# Side-chain replacements in a minibinder against an Ada metal-binding domain

The target is a bacterial Ada DNA repair metal-binding domain-containing protein: MDEDALYDAFLARDAAHNGTVWAGVTSTGIYCRFTCTARKPLRKNTRFFNSPEAARAAGLRACKRCDPDSA

The starting design is a 93-residue minibinder: GKHHLSAAEASRAYHMLMDVAEKQGQENEELQLALDRLIAILQDAEDAARAGRYSYEKYRAANILRSFESVVKEFPQVAEPMKDIIDIIRAAQ

Predicted starting complex, target first:
């Protein structure tokens, strides 16, 4: 799935990607579940990761609202 | 005040600011970036407070307050939505 399609799913808060793909918000330095209720970032400030560990290696921190490291 | 935000104060302000940001539209990219910077500041302040690292000047309540007031000055539409957040920070000053 390309990143534009992932971004559309992220905007839709699509649960199909929870536990498989995480969204990174470069303007805050935070990574989230797709279902996070927080305001969605601009596309240009969004990256996608296949694990929380990959997001942390990129310098991002877990969102305190959606707790993306929890099951 | 001469203090930093406590972890609880920073956490409360963070969640309130996330709600304020959620209510703003995406049309104003400069406002979105400004709010995202404030979100990052509050997360850093909470993490510093939990770690006991109060020595960092940028995490003093007065410095955080100036950052919030600067955003309100530039984007007056967030003055009312941010009022309670600013009150928390001002009280910790």

The site consists mostly of loops and is rich in positive charge, carried by target R39, K40, K44, R61, K64 and R65. Target T28, L42 and the strand residue I30 offer nonpolar surface. The binder meets this site with its first two helices and the loop between them.

Each candidate is compared with its parent, the best design so far, and residues belong to the binder unless assigned to the target. All structures and outcomes are computed, and none has been confirmed by experiment.

## N to D at position 28 and Q to M at position 32

This candidate is predicted to bind better and becomes the parent. Loop position 28 makes no lasting contact with either residue. In helix 2, M32 keeps the glutamine's contacts with target R39 and L42, adding target P41 and a backbone hydrogen bond to R39. A flexible nonpolar chain plausibly suits this patch, although neither replacement is tested alone.

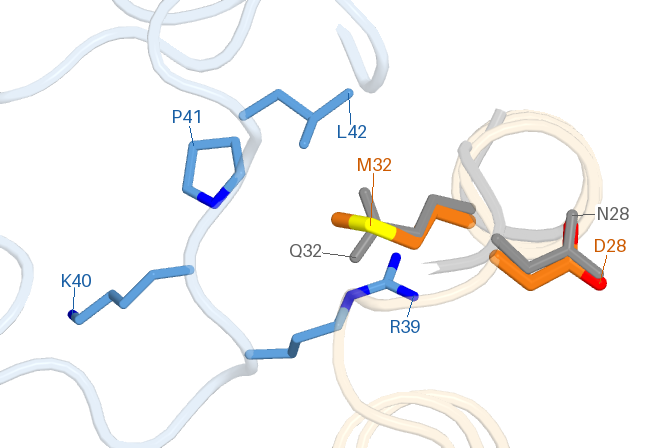
Q to M at position 32 and N to D at position 28 near target R39, P41 and L42, with old side chains gray, new ones orange and target residues blue. Here and below, any dashes link polar atoms that lie close in one sampled model; some don't hold up in repeat predictions, and the text doesn't count them.

## I to Y at position 39 and E to R at position 46

The pair ranks far worse. In the parent, these helix 2 residues rest against target T28 and K64, respectively. The candidate cannot be placed reliably, so crowding by tyrosine and repulsion between arginine and lysine remain conjectures.

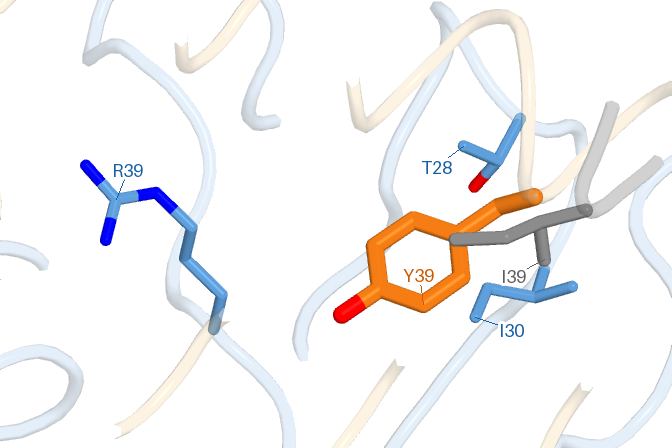
I to Y at position 39, with target T28, I30 and R39.

## Q to W at position 26 and M to Y at position 32

Predicted binding is far worse, and no dependable binding arrangement emerges. The parent's Q26 hydrogen-bonds to the backbone of target K40, close to the patch M32 covers. Two large rings may be too bulky for this loop.

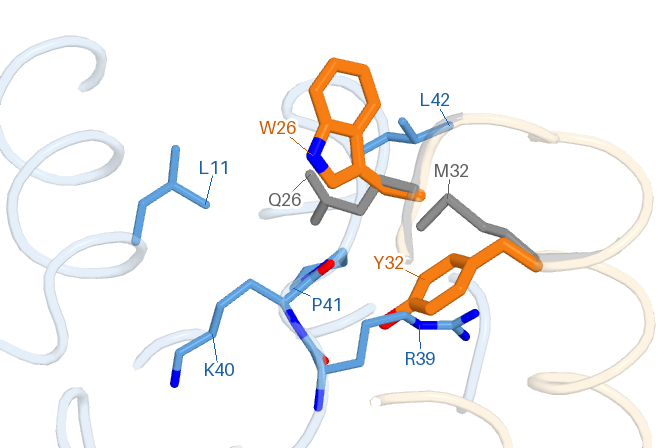
M to Y at position 32 and Q to W at position 26, overlaid on the parent's pose near target R39 to L42.

## E to D at position 22 and D to E at position 36

These replacements are predicted to be very damaging, despite conserving charge. In the parent, E22 in helix 1 hydrogen-bonds to the backbone of target R39. D36 in helix 2 forms a salt bridge with that arginine, hydrogen-bonds to target S27 and touches target T28. Such bonds depend on side-chain length, but the candidate's placement is too uncertain to show what changes.

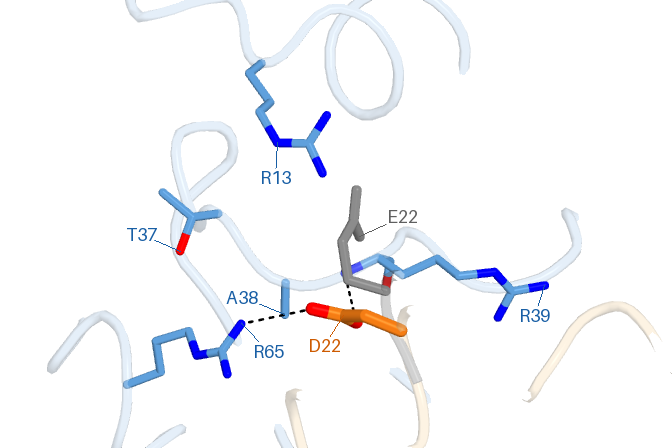
E to D at position 22, with target R13, R39 and R65.

## Q to H at position 43

This candidate is expected to be a much stronger binder and is carried forward. Like glutamine, H43 in helix 2 lies against target I30 and K64 and hydrogen-bonds to the backbone of target A62, but it also reaches target R61. A flat, polar ring seems to fill this space better while preserving the bond.

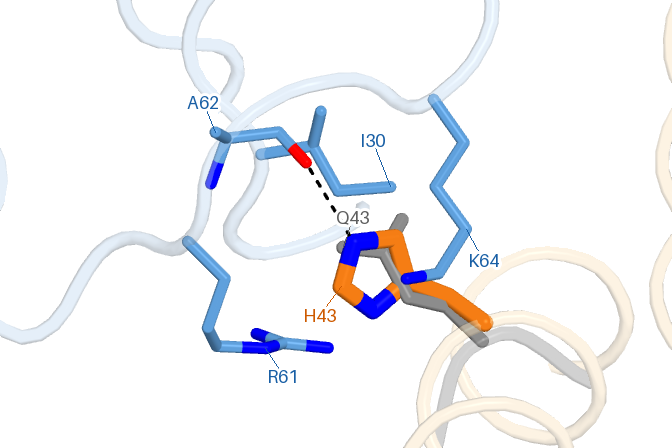
Q to H at position 43, among target I30, R61, A62 and K64.

## D to N at position 47

The candidate ranks worse. One helical turn beyond H43, the salt bridge to target K64 gives way to a hydrogen bond. Because asparagine is nearly the same shape as aspartate, the lost charge is the likely cause.

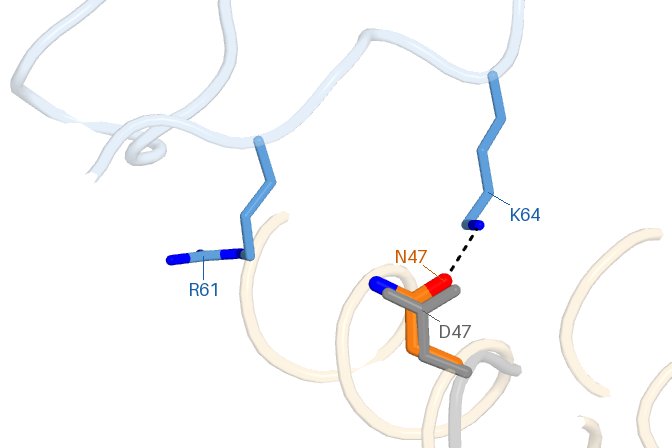
D to N at position 47, with target R61 and K64.

## H to I at position 15 and E to D at position 29

Together these are predicted to bind far worse. D29, early in helix 2, still touches target L42 and pairs with target K44. In helix 1, however, I15 loses the histidine's contact and backbone hydrogen bond with target R65. Hydrogen bonds from Y14, E22 and M32 also disappear, suggesting a wider disturbance that either replacement could cause.

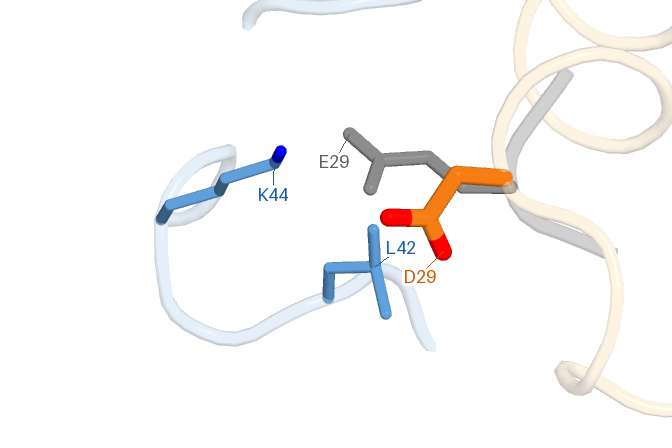
E to D at position 29, beside target L42 and K44.

## H to Y at position 43

Tyrosine is predicted to be tolerated, ranking about level with the parent, which is retained. It preserves the histidine's contacts and adds a backbone hydrogen bond to target K64, while Y14 loses its own bond to that residue. Either ring appears to fit.

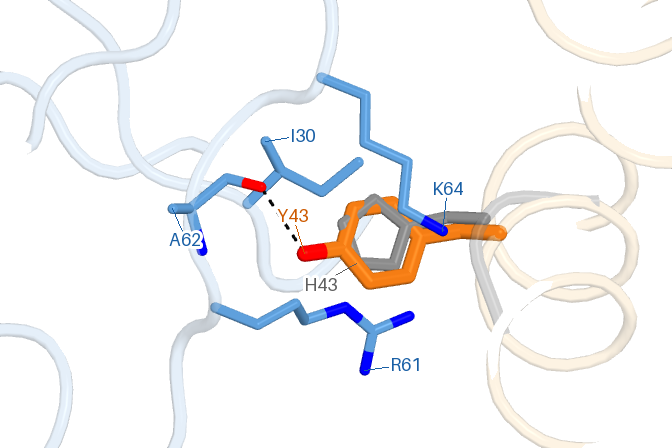
H to Y at position 43, among target I30, R61, A62 and K64.

## A to L at position 21 and M to Q at position 32

A weaker binder is expected. L21 in helix 1 meets target R39 more fully than alanine does, but Q32 gives up target L42 and the backbone bond to R39. E22 also loses its contacts. The result is consistent with a preference for methionine, without isolating it.

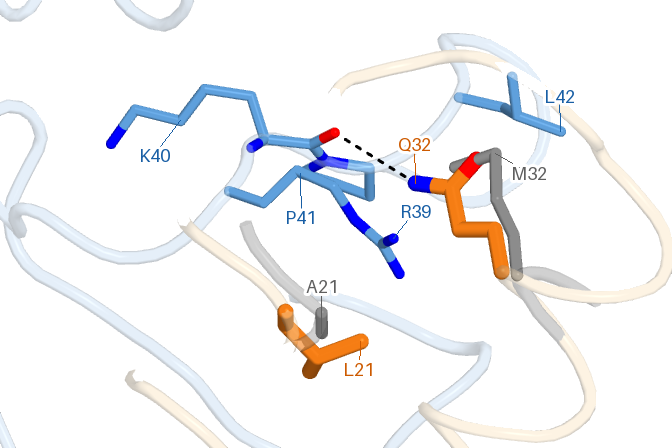
M to Q at position 32 and A to L at position 21, near target R39 and L42.

## H to D at position 15 and E to Q at position 22

The ranking is essentially unchanged, and the parent stays. D15 makes a salt bridge with target R65, which S11 now hydrogen-bonds as well. Q22 still touches target R39 but loses the bond to its backbone and a salt bridge with target R13. Gains and losses may offset each other.

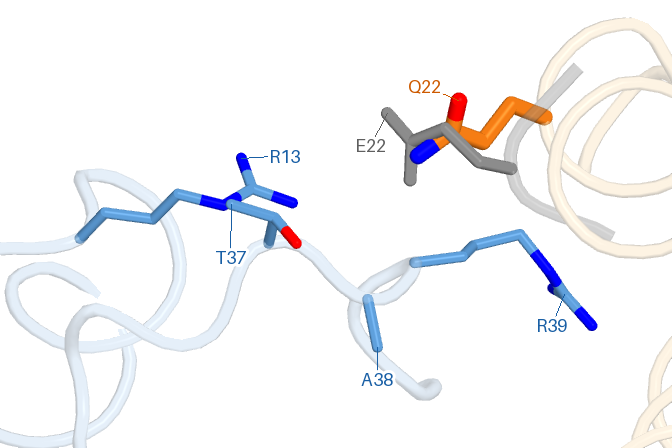
E to Q at position 22, with target R13 and R39.

## M to H at position 32

This single replacement is predicted to be very damaging. H32 keeps the methionine's contacts with target R39 and L42 and adds target P41, while Y14 and E22 lose hydrogen bonds. The contacts do not readily explain so large a drop; a rigid, polar ring may suit the patch poorly.

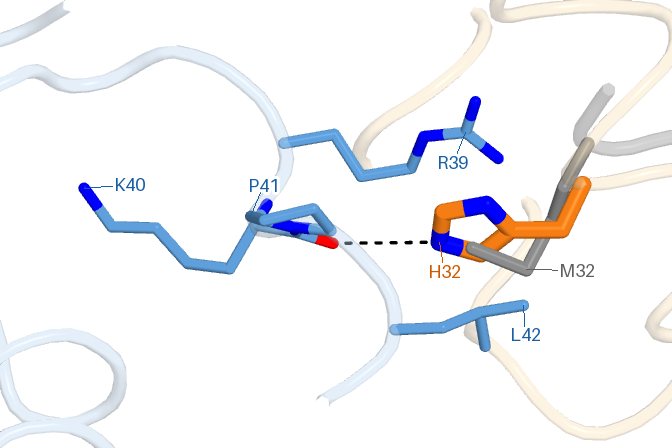
M to H at position 32, with target R39, P41 and L42.

## H to F at position 15 and I to P at position 39

The candidate ranks far below its parent. F15 lies against target K64 and R65 but lacks the backbone bond to R65, and P39 only grazes target T28 and I30. Proline may also distort helix 2, though its share of the effect is unknown.

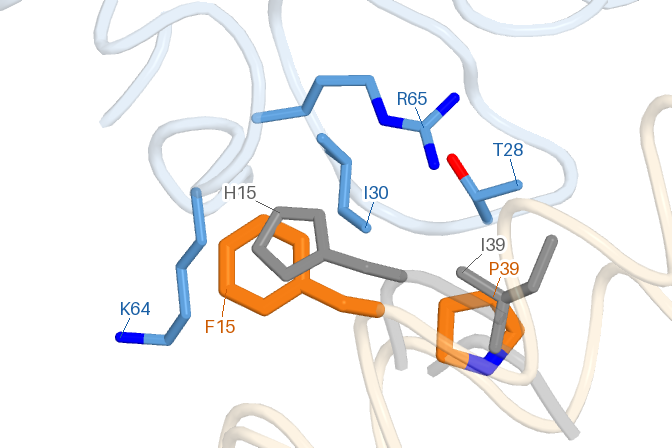
H to F at position 15 and I to P at position 39, with target T28, I30, K64 and R65.

## E to A at position 22 and K to E at position 23

Predicted binding is better, and both replacements enter the parent. A22 merely brushes target R39, giving up the glutamate's bonds to target R13 and R39, while position 23 has no persistent contact before or after. The contacts do not explain the gain. Alanine's helix preference or the removal of a lysine near a positive target might contribute.

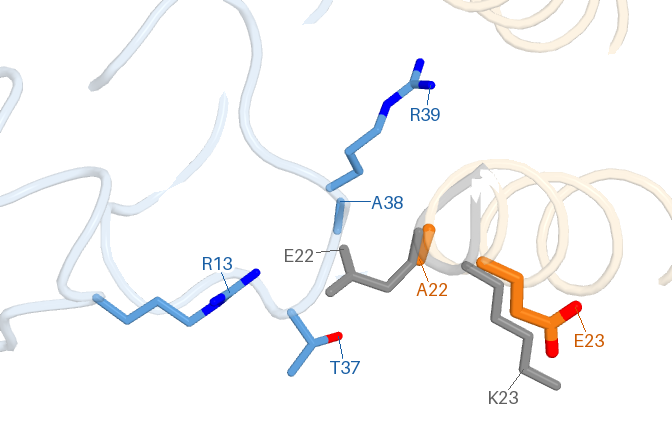
E to A at position 22 and K to E at position 23, near target R13 and R39.

## E to D at position 29 and D to Y at position 44

The pair is expected to give a much weaker binder. The shorter D29 still touches target L42 but here loses the salt bridge to target K44. Y44 in helix 2 lies against target R61 without the aspartate's charge pairing. Either loss could matter.

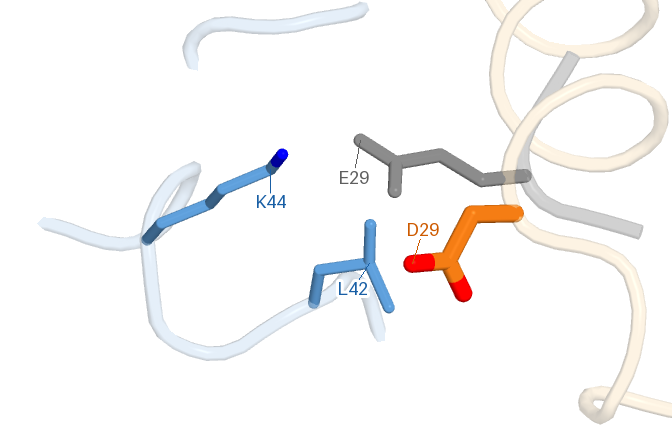
E to D at position 29, beside target L42 and K44.

## E to R at position 29 and L to M at position 35

This candidate is predicted to bind far worse. R29 keeps touching target L42 but brings positive charge close to target K44, probably turning attraction into repulsion. M35, also in helix 2, loses the leucine's marginal contact with target R39.

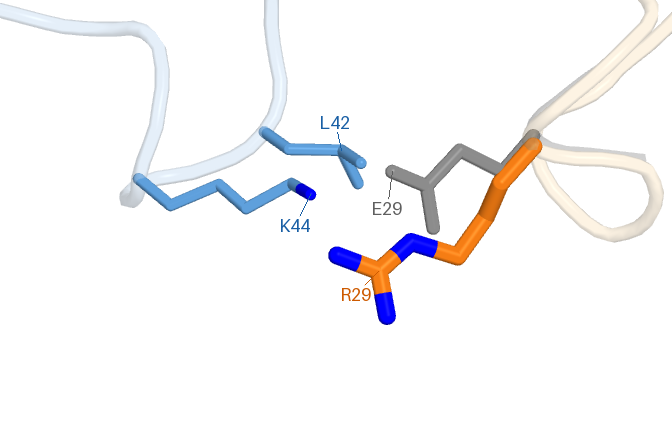
E to R at position 29, beside target L42 and K44.

## M to F at position 18 and M to I at position 32

The combination ranks far worse. F18 in helix 1 extends the methionine's contacts with target A38 and R65 to target C36 and T37. The branched I32, however, loses target L42 and the backbone bond to target R39, losses that may outweigh the added surface.

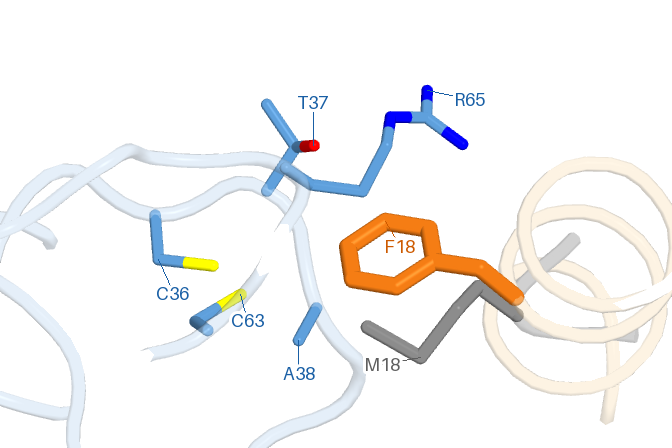
M to F at position 18, with target C36, T37, A38 and R65.

## H to W at position 43 and D to M at position 47

A far weaker binder is predicted. W43 reproduces the histidine's contacts, whereas M47 scarcely reaches target K64, which pairs with E46 instead. Losing the charge at position 47 fits the asparagine result, but tryptophan's bulk may also contribute.

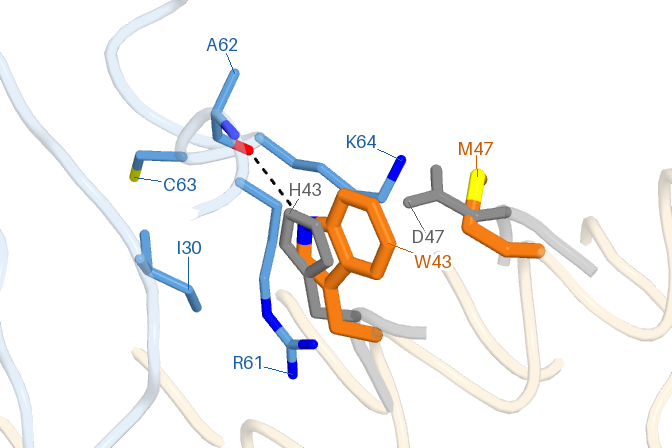
H to W at position 43 and D to M at position 47, with target I30, R61 and K64.

## Y to F at position 14 and D to V at position 36

These replacements are predicted to be severely damaging, and the binder's position becomes uncertain. Phenylalanine lacks the hydroxyl with which Y14, in helix 1, can bond to the backbone of target K64. Valine cannot supply the aspartate's polar bonds to target S27 and R39. Their separate effects are unresolved.

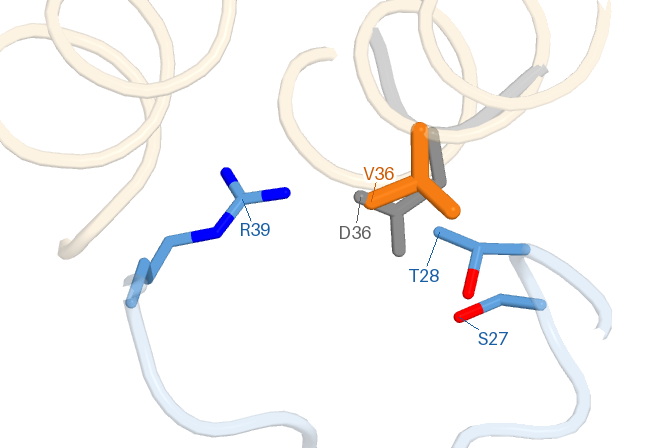
D to V at position 36, overlaid on the parent's pose near target S27, T28 and R39.

## The final design and the target's preferences

The best design carries A22, E23, D28, M32 and H43, and ranks far better than the start, with a confidently predicted interface: GKHHLSAAEASRAYHMLMDVAAEQGQEDEELMLALDRLIAILHDAEDAARAGRYSYEKYRAANILRSFESVVKEFPQVAEPMKDIIDIIRAAQ

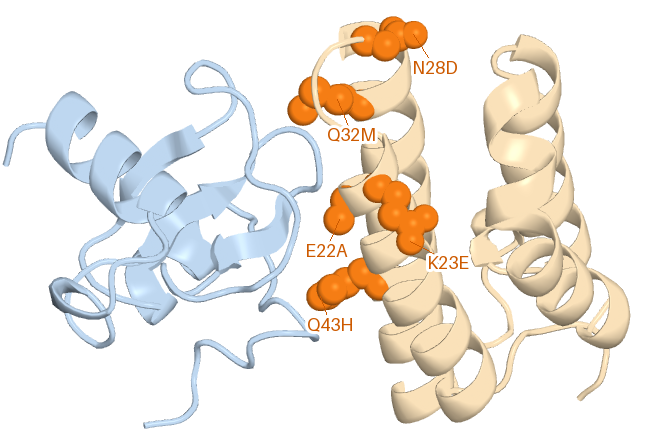
The final complex, with the target pale blue, the binder pale orange and side chains that differ from the start as orange spheres.

The predictions favor a ring capable of hydrogen bonding at position 43, histidine or tyrosine, among target I30, R61, A62 and K64. They also favor flexible, nonpolar methionine at position 32, against target R39 and L42, and a negative charge at position 47, facing target K64. These preferences have support from single replacements.

Paired replacements give less certain support for keeping E29, D36 and D44 opposite target K44, R39 and R61, along with I39 against target T28 and Q26 at the backbone of target K40. In helix 1, Y14, H15, M18 and the untested D19 hold target K64 and R65, whereas position 22 needs no acid.

The predictions argue against neutralizing, reversing or resizing the acids of helix 2, introducing proline there, or placing rings or branched chains at position 32. Additional contacts alone do not ensure better predicted binding.